# Fitting a nanobody to a metal uptake regulator

The starting design was a 125-residue nanobody (VHH) modelled against an Fe2+/Zn2+ uptake regulation protein from Lachnospiraceae, possibly a single domain of it.

Target sequence: MCSNEVVIEKLRSHGLRITNQRRILIDIILEHDCASCKEIYYLASKKDPSIGIATVYRMMRTLEEYGIITRNSMYQVEL

Starting nanobody: QVQLVESGGGSVQAGGSLRLSCAASGSTSSIKTMGWFRQAPGKEREGVAALNRRRGSTYYADSVKGRFTVSLDNAKNTVYLQMNSLKPEDTALYYCAAINISIINIDDPRLVQYWGQGTQVTVSA

Residues are numbered sequentially along each chain, without an antibody numbering scheme. All structures and binding effects here were computed, and experiments would be needed to confirm them.

The nanobody's CDR3 loop made most of the contacts. It lay against target helix residues S3, V6 and L30, formed backbone hydrogen bonds with target L30 and I68, and made salt bridges to target E9 and K10. CDR2 met the target at D33. Each design added nanobody mutations to the running best, initially this starting design, and was compared with it.

## CDR3 and its surroundings

The first design combined I103V and Q113D. I103 had packed against target I68, while Q113 only grazed target S3. Predicted affinity was lower, and no reliable binding pose emerged. Valine is one carbon shorter than isoleucine and may have filled the hydrophobic contact less well, although the new negative charge could also have mattered.

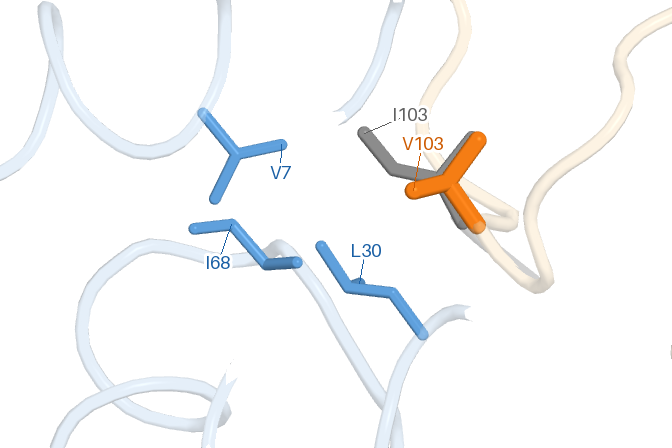
I103V beside target V7, L30 and I68, with the old side chain gray, the new one orange and target residues blue. Each close-up shows one of several predicted models, with close polar atoms joined by dashes; a bond that most other predictions lack is treated as absent in the text.

Next came K32R, I104R and L111P. K32, in CDR1, had brushed target E31 and D33. I104 had paired its backbone with target I68, and L111 had packed on target V6 while its backbone hydrogen-bonded to target S3. This was a poorer predicted binder, with an uncertain placement. Proline restricts the backbone and lacks an amide hydrogen, making it one plausible cause.

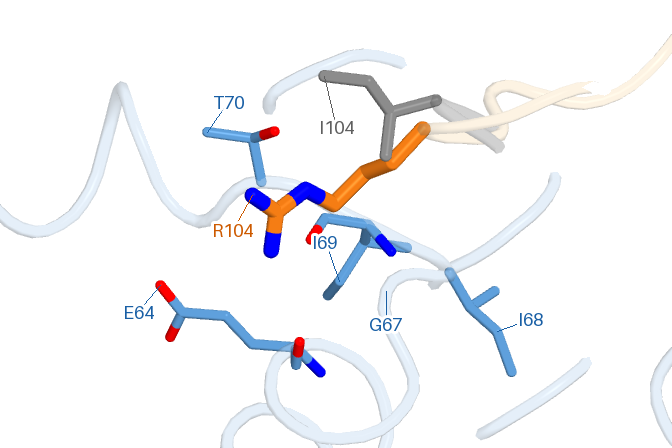
I104R laid onto the earlier pose, near target G67, I68, I69 and T70.

## CDR2 and the target loop around D33

R55F and R110Q replaced two arginines. R55 had lightly touched target C34, N72, S73 and Q76, while R110 had packed on target V6 and formed a salt bridge with target E9. Predicted binding was about unchanged, and the starting design was retained. In a shifted pose, F55 packed on target D33 and M74, and Q110 kept the V6 contact without the salt bridge. Nanobody K32 gained a salt bridge to target D33, but CDR3 lost contacts with target I68 and K10, so gains and losses may have cancelled.

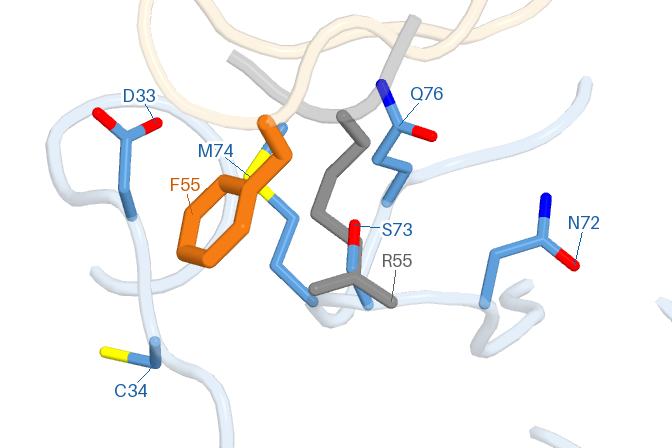
R55F among target D33, C34, S73 and M74.

Another design paired R55W, at the same loosely engaged position, with N52H, where asparagine had hydrogen-bonded to target D33. It was predicted to bind better and became the running best. H52 kept the hydrogen bond and added packing, while W55 lay against target D33, A35 and M74. The pose shifted, giving nanobody K32 and R54 new polar contacts with target D33 at the expense of CDR3 contacts with target I68. Fuller enclosure of the aspartate probably helped, though neither mutation was tested alone.

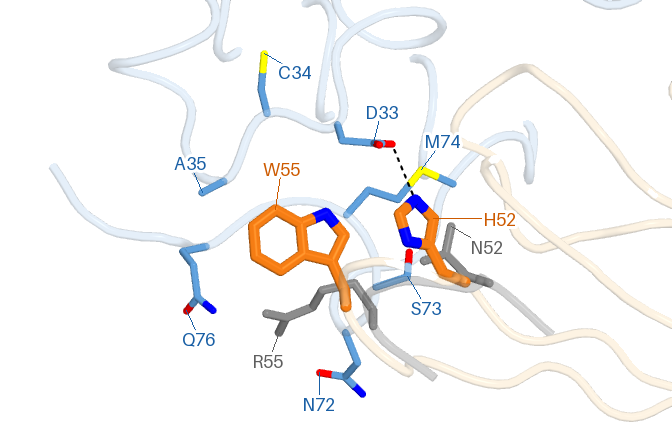
R55W and N52H with target D33, C34, A35 and M74.

## Where CDR2 and CDR3 meet the target

I104F and N105L followed. I104 now packed on target S73, and N105 hydrogen-bonded to the backbone of target G67. The pair was predicted to weaken binding. F104 regained the backbone pairing with target I68 and packed on target I69 and T70, but L105 made only glancing contacts. Leucine's side chain cannot hydrogen-bond, and that loss may have outweighed the added packing.

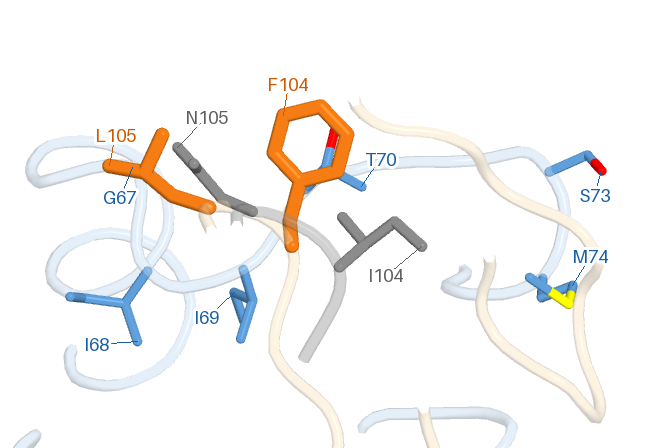
I104F and N105L beside target G67, I68, I69 and T70.

I101F was then combined with R110L. I101 had rested on target S3 and L30, and R110 still reached target V6 and E9. Predicted affinity was far lower, with no dependable pose. A rigid ring may have fitted poorly at 101, and leucine could not pair with the target's glutamate.

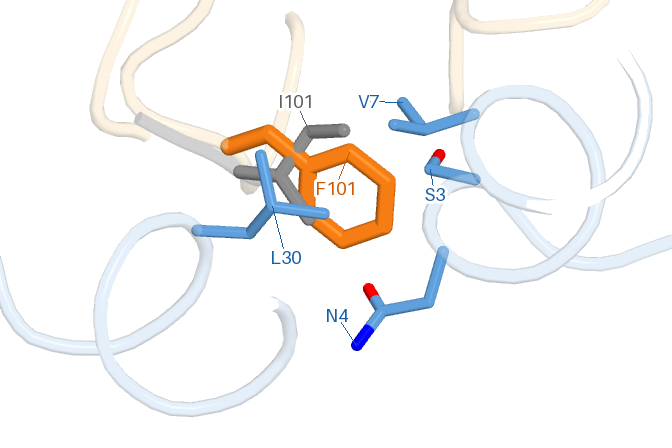
I101F laid onto the earlier pose, near target S3, N4, V7 and L30.

In CDR2, W55D and S57Q altered the tryptophan lying on target D33, A35 and M74 and the serine touching target S73. The design was inferior by the computed score and could not be placed with confidence. An aspartate so close to target D33 may have been repelled.

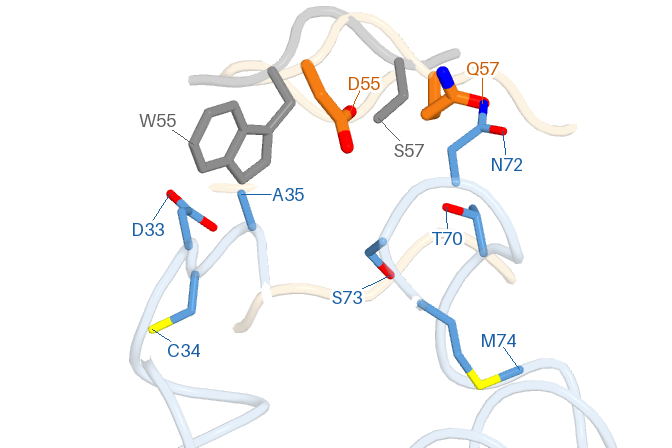
W55D and S57Q near target D33, A35, S73 and M74.

The next design carried N100R, S102F and I104V. N100 had hydrogen-bonded to target S3, S102 had both packed on and hydrogen-bonded to target L30 and D33, and I104 had touched target S73. It was predicted to bind worse. R100 found no stable partner, and V104 packed on target T70. F102 kept the backbone bond to target L30 and lay on target H32 and D33, but lost the hydrogen bond to D33. Nanobody K32, H52 and W55 also lost interactions with that aspartate, suggesting that the ring disturbed the cluster around it.

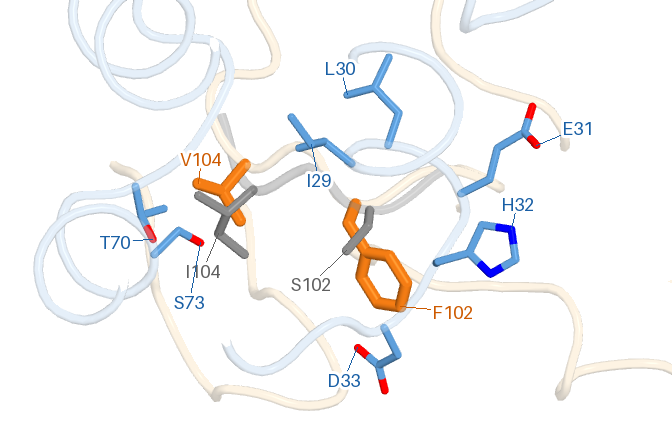
S102F and I104V with target L30, H32, D33 and T70.

S57N, I101L and R110S changed the residues contacting, respectively, target S73, target S3 and L30, and target V6 and E9. The result was a much poorer predicted binder whose pose was unresolved. Serine was probably too short to replace arginine's contacts, but the other two mutations could have shared the blame.

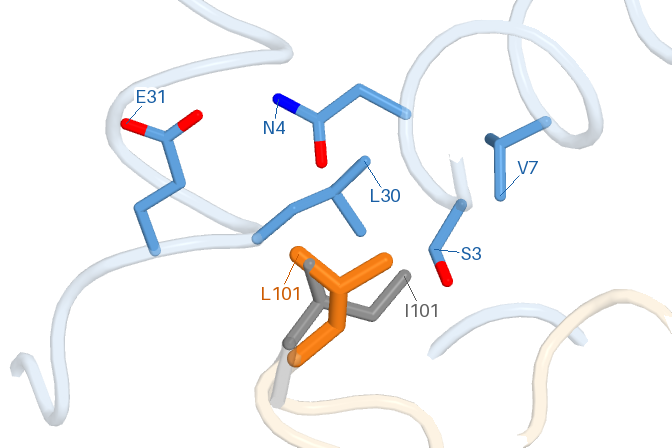
I101L near target S3, N4, L30 and E31.

## CDR3 along the target helices

I101R, S102N and L111I came next. I101 had packed on target S3 and L30, S102 had engaged target L30 and D33, and L111 had contacted target S3 and V6. Together they were predicted to strengthen binding, and all three entered the running best.

R101 still packed on target L30, but also hydrogen-bonded to target N4 and formed a salt bridge with target E31. N102 added hydrogen bonds to the backbone of target I29 and H32, while I111 preserved leucine's contacts. As the pose shifted, nanobody I103 reached target V7 and I104 regained its pairing with target I68, although H52 and N100 each lost a hydrogen bond. Arginine probably suited this spot because its long stem can cover a hydrophobic residue while its tip reaches polar ones.

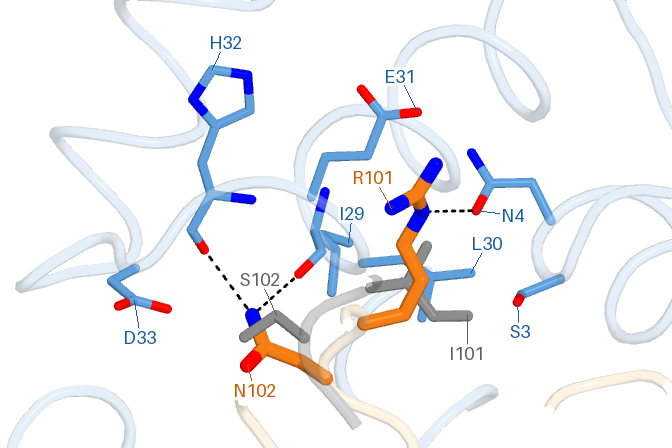
S102N and I101R with target N4, I29, L30, E31 and H32.

R101L, I104N and R110F were applied to this design. R101 had spanned target N4, L30 and E31, I104 had contacted target I68 and I69, and R110 had held target V6 and E9. Predicted affinity fell sharply, and no convincing pose remained. Removing two salt bridges and a hydrophobic side chain at once was a likely explanation.

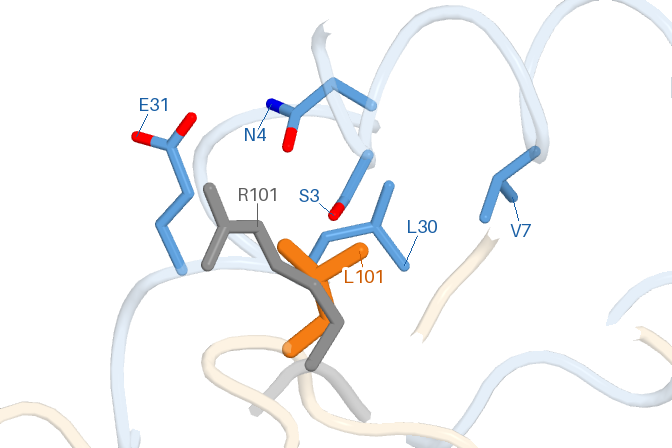
R101L near target S3, N4, L30 and E31.

N100S and N102Y replaced an asparagine that skimmed target S3 and another that bonded to the backbone of target I29, L30 and H32. This design was predicted to bind much worse. S100 made no lasting contact, and Y102 kept only the backbone bond to target L30. As with phenylalanine earlier, a large ring seemed ill suited to a site where smaller side chains had made hydrogen bonds.

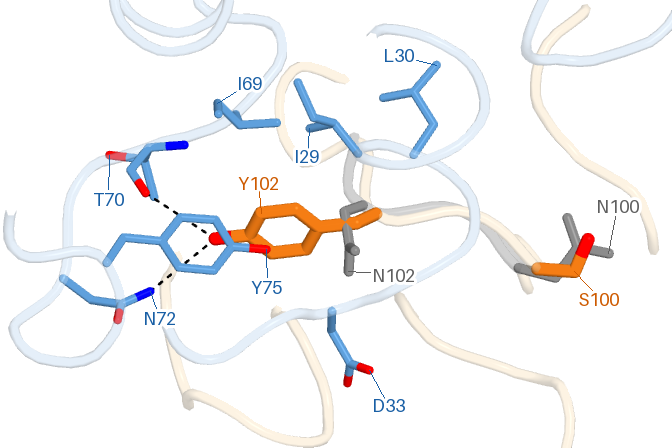
N102Y and N100S, shown with target I29, L30, D33 and I69.

## The flanks and centre of the interface

W55V was paired with N105D. By now W55 packed only on target M74, and N105 sat loosely near target K10, Y66, G67 and I68. Predicted affinity was higher, making this the running best. D105 formed a salt bridge with target K10, while V55 hardly reached target C34. Nanobody K32, H52 and R54 gained packing on target D33 or C34, though R101 lost target E31 and R54 lost a hydrogen bond. The new charge pair may have driven the gain, and a large ring at 55 appeared dispensable.

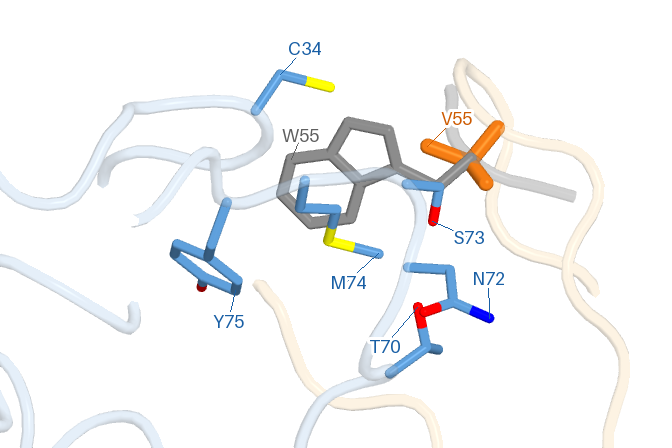
W55V near target C34, S73 and M74.

I103S and I111L changed the isoleucine nestled among target V7, L30 and I68 and the one covering target S3 and V6. The design was far inferior by the computed score, with no trustworthy pose. Leucine had served at 111 before, so the likelier cause was a small polar serine in the hydrophobic patch.

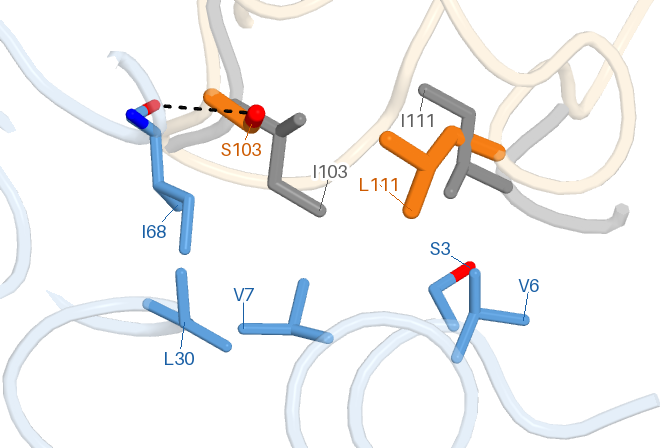
I103S and I111L with target S3, V6, V7, L30 and I68.

R54K, D105N and R110H altered the residues forming salt bridges with target D33, K10 and E9, respectively. They were predicted to weaken binding greatly and left the placement uncertain. Lysine retained a charge, but asparagine and the mostly neutral histidine probably gave up two of those pairings.

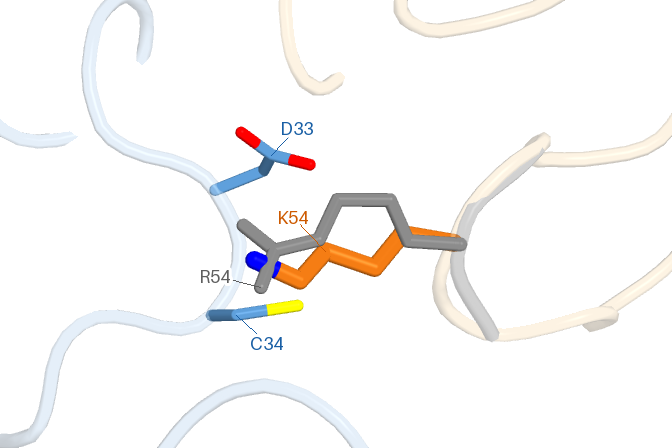
R54K laid onto the earlier pose, beside target D33 and C34.

S57I and R110E replaced a serine now hydrogen-bonded to target T70 and the arginine on target V6 and E9. A much poorer predicted binder resulted, again lacking a reliable pose. Isoleucine removed the hydroxyl, and glutamate presumably faced repulsion from target E9.

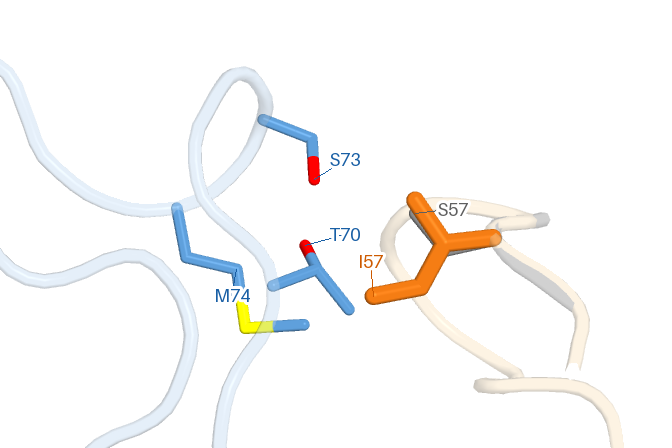
S57I laid onto the earlier pose, near target T70, S73 and M74.

R101S and I103N changed the arginine contacting target N4 and L30 and the isoleucine packed on target V7, L30 and I68. Predicted affinity was far lower, and the complex could not be modelled with confidence. Both replacements probably left the hydrophobic surface around target L30 poorly covered.

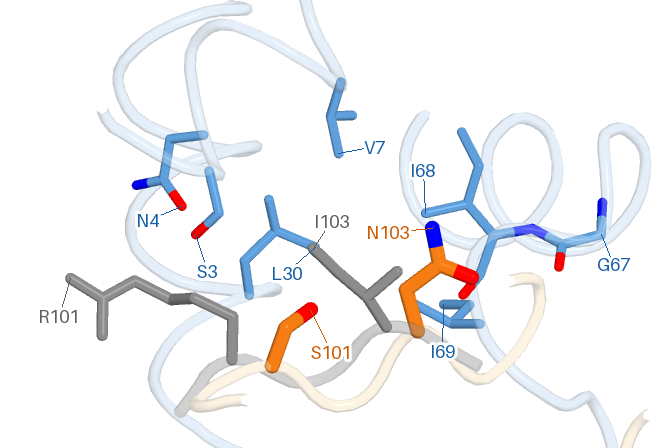
I103N and R101S laid onto the earlier pose, near target N4, V7, L30 and I68.

## What the target asks of a binder

The best design overall carried N52H, R55V, I101R, S102N, N105D and L111I. It was predicted to bind far better than the start, with moderate confidence in its interface.

Final nanobody: QVQLVESGGGSVQAGGSLRLSCAASGSTSSIKTMGWFRQAPGKEREGVAALHRRVGSTYYADSVKGRFTVSLDNAKNTVYLQMNSLKPEDTALYYCAAINRNIIDIDDPRIVQYWGQGTQVTVSA

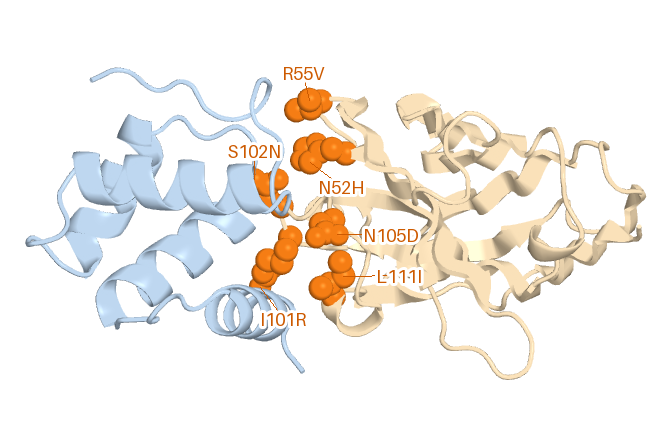
The final complex, with the target pale blue, the nanobody pale orange and side chains that differ from the start as orange spheres.

Because mutations always came in groups, preferences at single positions remain inferences. The predictions favored a hydrophobic centre, with nanobody I103 on target V7, L30 and I68, I104 on target I69 and T70, and an aliphatic residue at 111 on target S3 and V6. Backbone hydrogen bonds from nanobody positions 102 and 104 to target L30 and I68 framed this centre. A compact polar residue suited 102, and arginine at 101 joined packing on target L30 to a hydrogen bond with target N4.

Around the edge, the predictions favored complementary charges and hydrogen bonds: nanobody K32, H52 and R54 around target D33, D105 and D107 against target K10, R110 against target E9, and S57 beside target T70. They disfavored designs with smaller or polar residues at 103, aromatic rings at 101 or 102, proline at 111, or acidic residues at 55 or 110. Among replacements for R110, only glutamine appeared in a design that held its predicted binding.